Side-chain changes in a nanobody against a Chloroflexota monooxygenase

The target is an antibiotic biosynthesis monooxygenase from a Chloroflexota bacterium, possibly a single domain of it. The site combines helical surfaces with a loop that offers exposed backbone and charged side chains. All structures and outcomes here are model predictions, untested by experiment.

Target sequence: MAAQIVRVWGGFGTNDGVDRYCLEHFSNSVLPHLRSIDGFVEVKVMTRQSLGETEVVVATTWDSIESVKAFAGDDYEKAVVEPIVGQLLSRFDDRVAHFRVAVAASRAAT

Starting nanobody, numbered sequentially along the chain: QVQLQESGGGLVQAGGSLRLSCAASGSTVSKLDRGWYRQAPGKEREQVAGIYTSGFIYYADSVKGRFTISRDNDTVYLQMNSLKPEDTAVYYCAAGRYLSANGDSPNTYWGQGTQVTVSS

Initially, the binder's CDR2 aromatics Y52, F56 and Y58 gather around target P83, while CDR3 reaches from target V30 and H33 to the loop spanning K78 to E82. Each design is compared with its parent, the best design up to that point.

1. Think of Y to W at position 52 with D to S at position 104 as a large predicted downgrade to binding. In the parent, binder Y52 lies against target E82 and P83, and binder D104 forms a salt bridge with target K78. The variant cannot be placed reliably. Tryptophan adds bulk and serine removes the charge, but their effects cannot be separated.

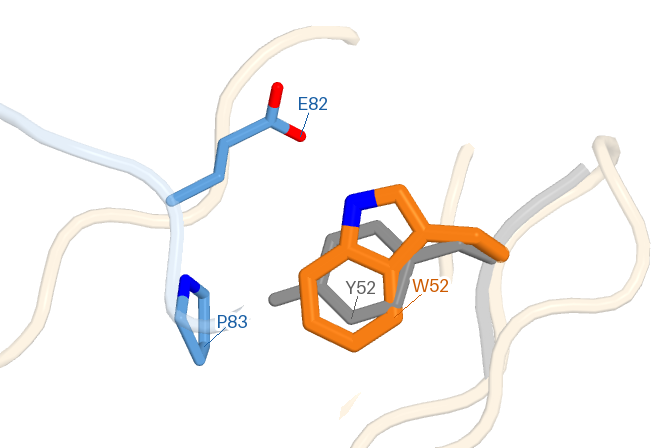
Y to W at position 52 is overlaid on the parent's pose near target E82 and P83, with the old side chain gray, the new one orange and target residues blue. The close-ups each come from a single predicted structure, whose polar contacts are dashed; a bond that most other predictions lack is treated as absent in the text.

2. At first look, L to A at position 99 seems to hurt predicted binding severely. This CDR3 leucine only grazes target E82 and P83, yet with alanine no dependable pose emerges. Such light contact does not explain the loss; the leucine may instead support the shape of its own loop.

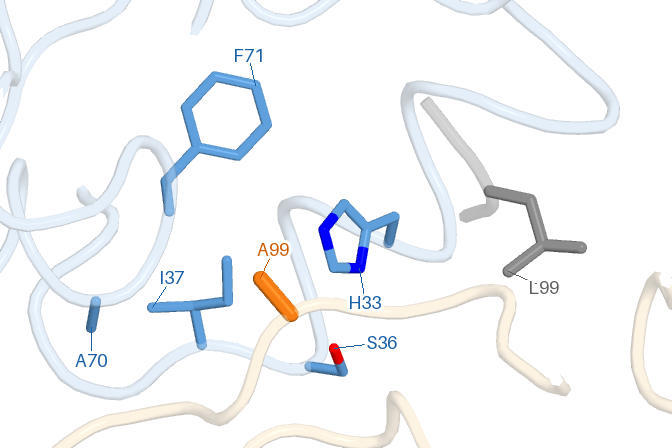
L to A at position 99 is overlaid on the parent's pose, with target H33, I37, A70 and F71.

3. The variant with Y to S at position 58 is predicted to be a much weaker binder than the parent. Binder Y58 rests on target P83, and the serine variant has no convincing placement. Aromatic faces pair well with proline rings, so a small polar side chain probably gives up important packing.

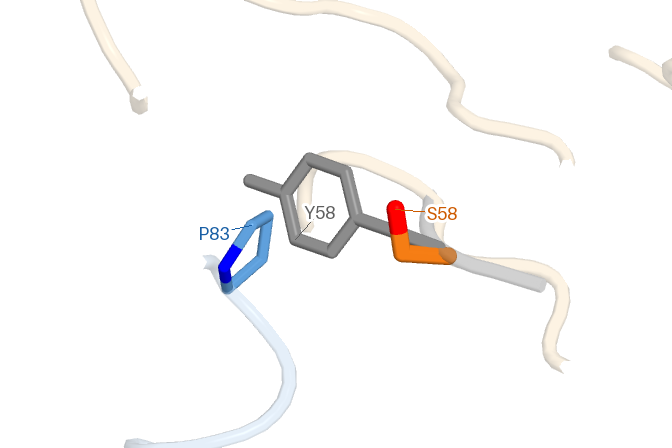
Y to S at position 58 is overlaid on the parent's pose beside target P83.

4. With L to F at position 99, predicted binding weakens. The leucine's glancing contact with target E82 and P83 gives way to an uncertain pose. Phenylalanine costs less than alanine did, but a larger hydrophobe is still no substitute, which suggests that shape matters here.

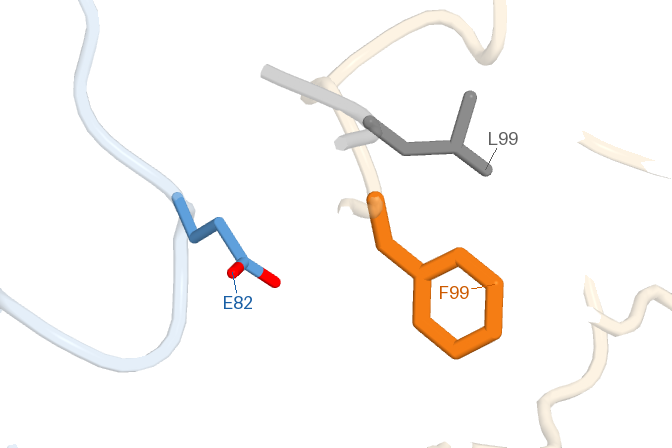
L to F at position 99 is shown with target E82.

5. The variant with S to D at position 100 is expected to gain substantial affinity. Binder S100 only brushes target V80, V81 and E82, whereas D100 sits against V80. Elsewhere, binder P106 gains contact with target G73, and binder N107 hydrogen-bonds to the backbone of target A70. No salt bridge appears, so aspartate may act by settling CDR3 into a better fit. This design becomes the parent.

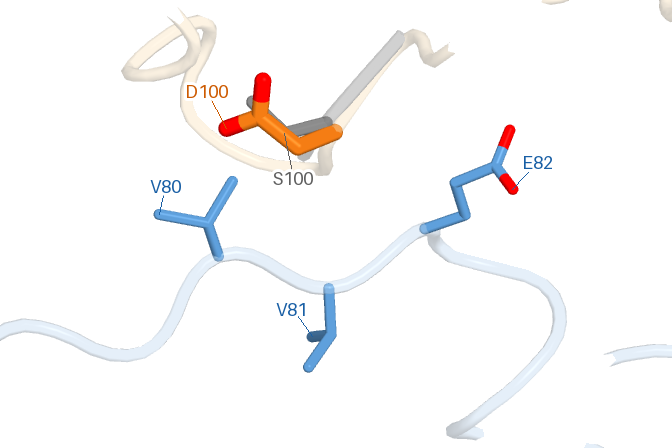
S to D at position 100 is shown with target V80, V81 and E82.

6. Think of Y to F at position 98, A to L at position 101 and D to Q at position 104 together as a predicted upgrade. Binder F98 loses the hydrogen bond to the target V80 backbone, but keeps its packing on V30, H33, V80 and E82 and adds S29. Binder L101 retains the backbone-to-backbone bond with target V81 and adds nonpolar contact with P83. Binder Q104 stays against target K78, trading the salt bridge for a hydrogen bond to the A72 backbone. No single change can be credited, and all three carry forward.

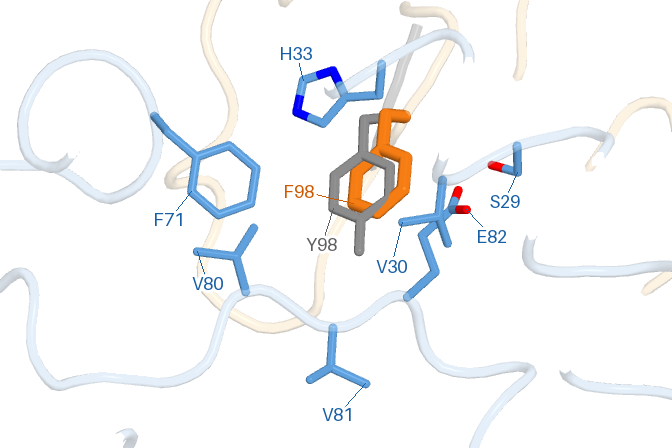
Y to F at position 98 is shown with target S29, V30, H33, V80 and E82.

7. On first inspection, L to H at position 99 seems to hurt predicted binding badly. The leucine still makes only marginal contact with target E82 and P83, and the histidine variant has no trustworthy pose. Small, aromatic and polar replacements all fall short, consistent with a need for leucine's branched aliphatic shape.

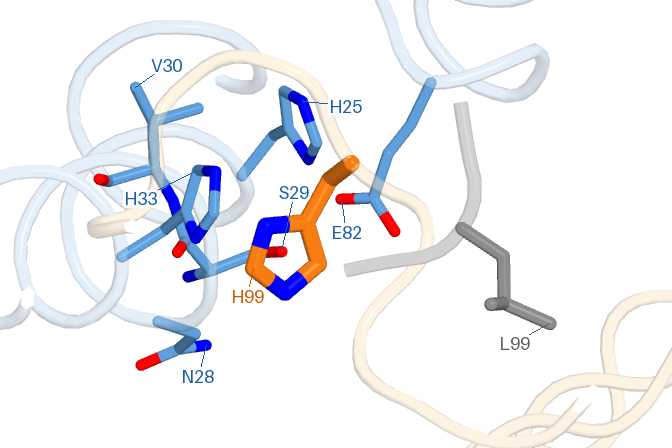
L to H at position 99 is overlaid on the parent's pose, with target S29, V30, H33 and E82.

8. Built from the parent, the variant with Y to N at position 52 and R to W at position 97 is a far weaker binder in the model. Binder Y52 covers target P83, and binder R97 skims target S29 and E82; neither replacement holds a consistent contact. Losing the ring on the proline or the positive charge near the glutamate could each contribute.

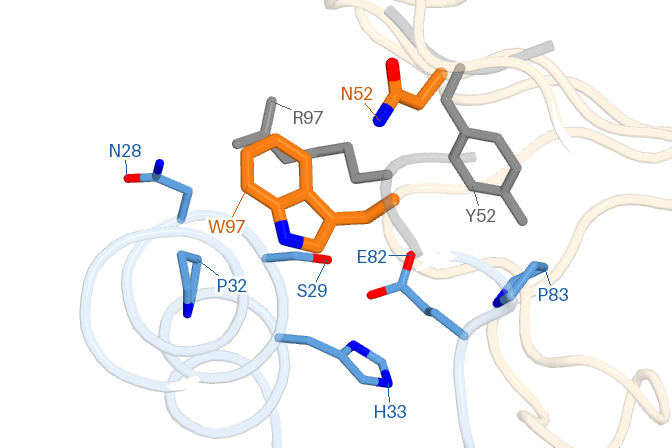
R to W at position 97 and Y to N at position 52 are shown with target S29, H33, E82 and P83.

9. With Y to I at position 52 and L to D at position 101, predicted binding weakens sharply. Both original side chains lie on target P83, and binder L101 also pairs with the target V81 backbone. The variant has no reliable pose. It removes an aromatic face and puts a carboxylate where leucine met a nonpolar surface, and either may be costly.

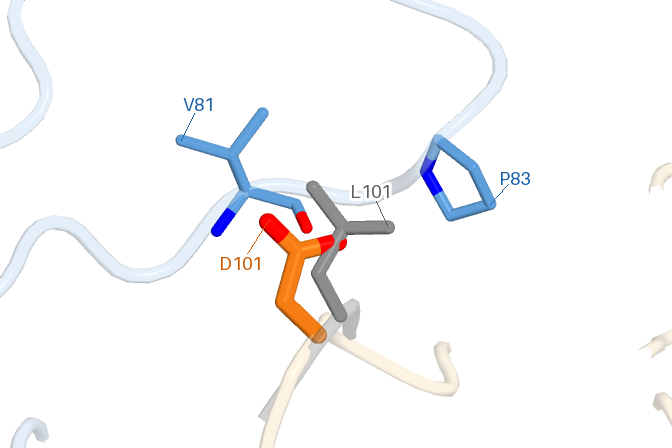
L to D at position 101 is overlaid on the parent's pose near target V81 and P83.

10. The variant with L to V at position 101, S to E at position 105 and P to D at position 106 is expected to lose much of its affinity. In the parent, binder L101 engages target V81 and P83, S105 lightly touches target H33, F71 and V80, and P106 leans on target F71. The variant's placement is uncertain. Two new acids beside a largely nonpolar patch are a plausible cause, although valine's shorter reach may also matter.

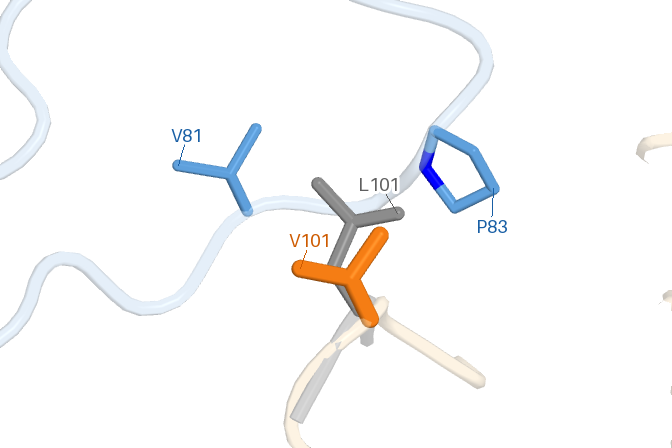
L to V at position 101 is overlaid on the parent's pose near target V81 and P83.

11. Think of D to E at position 33 as neutral for predicted binding. Either acid in this CDR1 position sits near the like-charged target E82, so any repulsion presumably persists. Binder Y52 regains contact with E82 without a clear benefit, and the parent is kept.

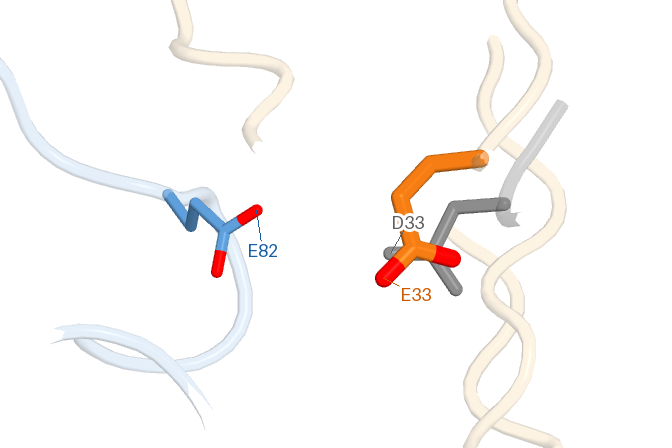
D to E at position 33 is shown with target E82.

12. At first look, F to Y at position 98 with P to A at position 106 seems to help predicted binding. Binder Y98 keeps the ring's packing and restores the hydrogen bond to the target V80 backbone. Binder A106 exchanges proline's packing on target F71 for faint contact with H33, I37, A70 and F71. The restored bond is a plausible source of the gain, though this pair alone cannot establish that. Both changes carry forward.

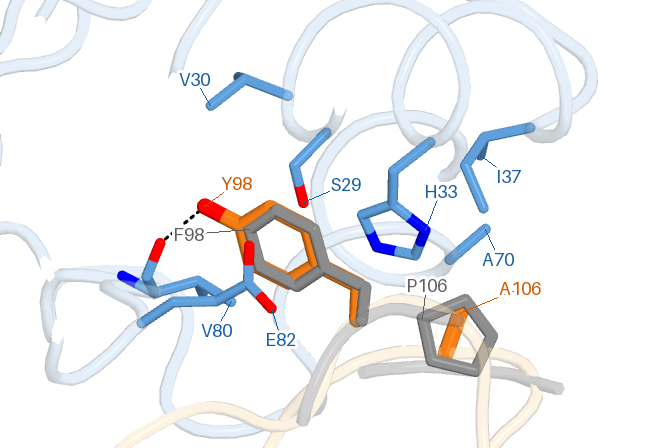
F to Y at position 98 and P to A at position 106 are shown with target V30, H33, I37, A70 and V80.

13. The variant combining Y to F at position 52, N to I at position 102 and S to R at position 105 is predicted to bind far more weakly than the parent. Binder Y52 lies on target P83, N102 grazes target K78 and A79, and S105 grazes target H33, F71 and V80. No convincing pose remains. Arginine may crowd the space serine occupied, but the lost tyrosine hydroxyl and asparagine amide are also candidates.

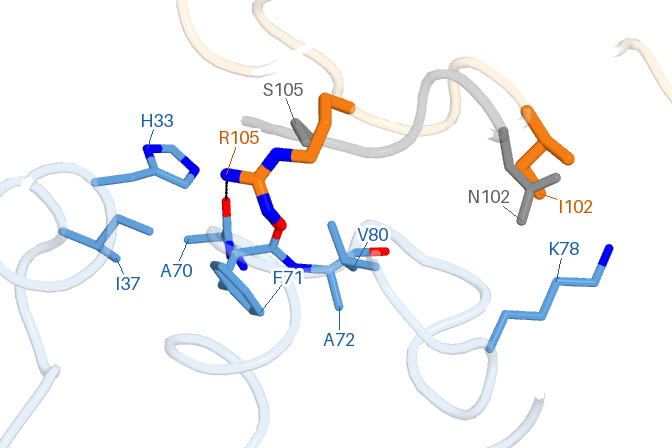
S to R at position 105 and N to I at position 102 are shown with target H33, F71, K78 and V80.

14. With F to I at position 56, predicted binding weakens. Binder F56 spans target P83, I84 and Q87, whereas I56 reaches only I84. The backbone hydrogen bond that the parent's L99 makes with target E82 also disappears. A broad ring evidently covers this helical surface better than a compact branched chain.

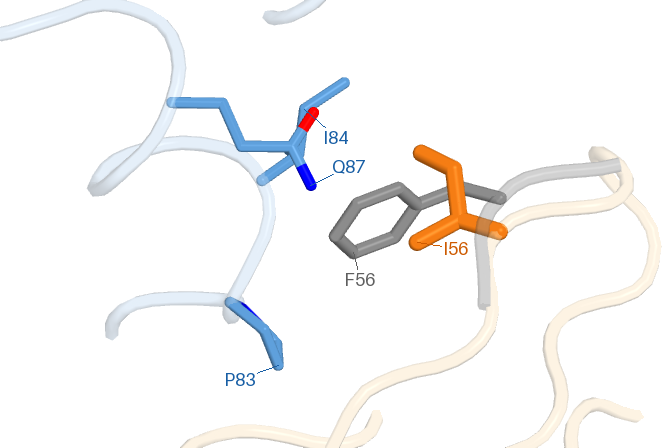
F to I at position 56 is shown with target P83, I84 and Q87.

15. The variant with Y to F at position 52, Y to I at position 98 and S to G at position 105 is expected to lose a great deal of affinity. The binder shifts, and none of the three new residues keeps a stable contact. Hydrogen bonds from binder L99 to target E82 and from binder Q104 to target A72 are lost too. Removing the Y98 ring, wedged between target H33 and V80, is a likely contributor but is not isolated.

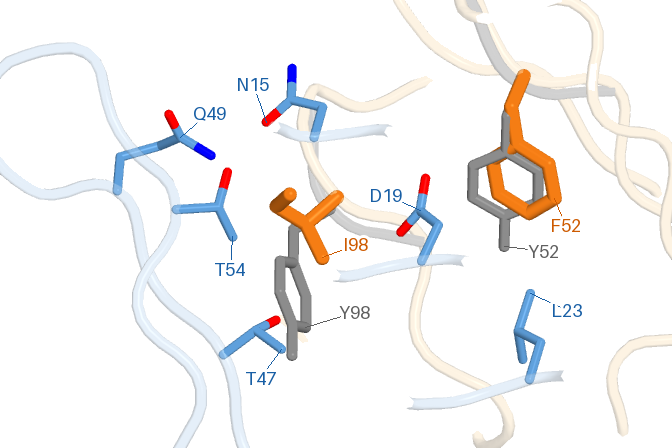
Y to I at position 98 and Y to F at position 52 are shown with the parent overlaid on the new pose, near target N15, D19, L23 and T47.

16. Think of Y to F at position 98, now made alone, as a large predicted downgrade. Without the hydroxyl that presumably bonds to the target V80 backbone, the pose becomes unreliable. Yet phenylalanine was tolerated in design 6, which differs from this variant only in having proline at binder position 106. The hydroxyl may therefore matter most when that proline is absent.

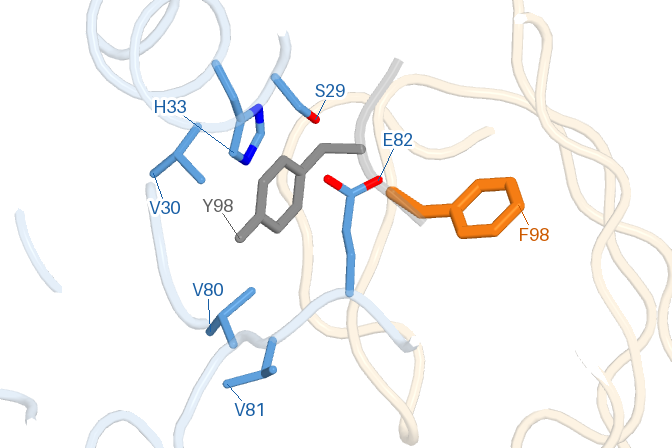
Y to F at position 98 is overlaid on the parent's pose, with target V30, H33, V80 and E82.

Design 12 is the best overall, with a confidently modelled interface and much stronger predicted binding than the start. It carries D100, L101, Q104 and A106, with position 98 back to tyrosine.

Final sequence: QVQLQESGGGLVQAGGSLRLSCAASGSTVSKLDRGWYRQAPGKEREQVAGIYTSGFIYYADSVKGRFTISRDNDTVYLQMNSLKPEDTAVYYCAAGRYLDLNGQSANTYWGQGTQVTVSS

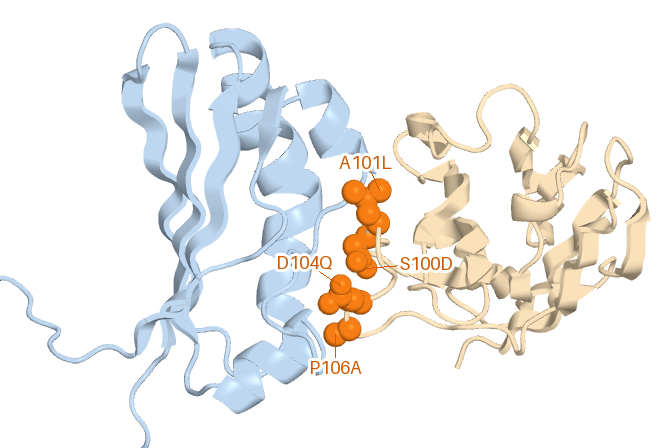
The final complex shows the target in pale blue and the binder in pale orange, with side chains that differ from the start as orange spheres.

The predictions favor a binder that covers target P83 with aromatic rings and hydrogen-bonds to the adjoining loop's backbone. In CDR2, that means Y58 and F56, and probably Y52, which is never changed alone. In CDR3, they favor tyrosine at 98 for its ring and hydroxyl, leucine at 99 despite its sparse side-chain contact, and aspartate at 100 against target V80 and V81. Binder L101 and Q104 are supported only as part of a combination: the leucine engages target V81 and P83, while the glutamine bonds to the backbone at target A72 and D75. Target K78 pairs with framework E44 in the final model, and a charge at binder position 104 is dispensable.

The predictions argue against replacing L99, shrinking the CDR2 rings or removing the Y98 hydroxyl alongside A106. More tentatively, since these changes come only in combinations, they disfavor charged side chains at binder positions 101, 105 and 106.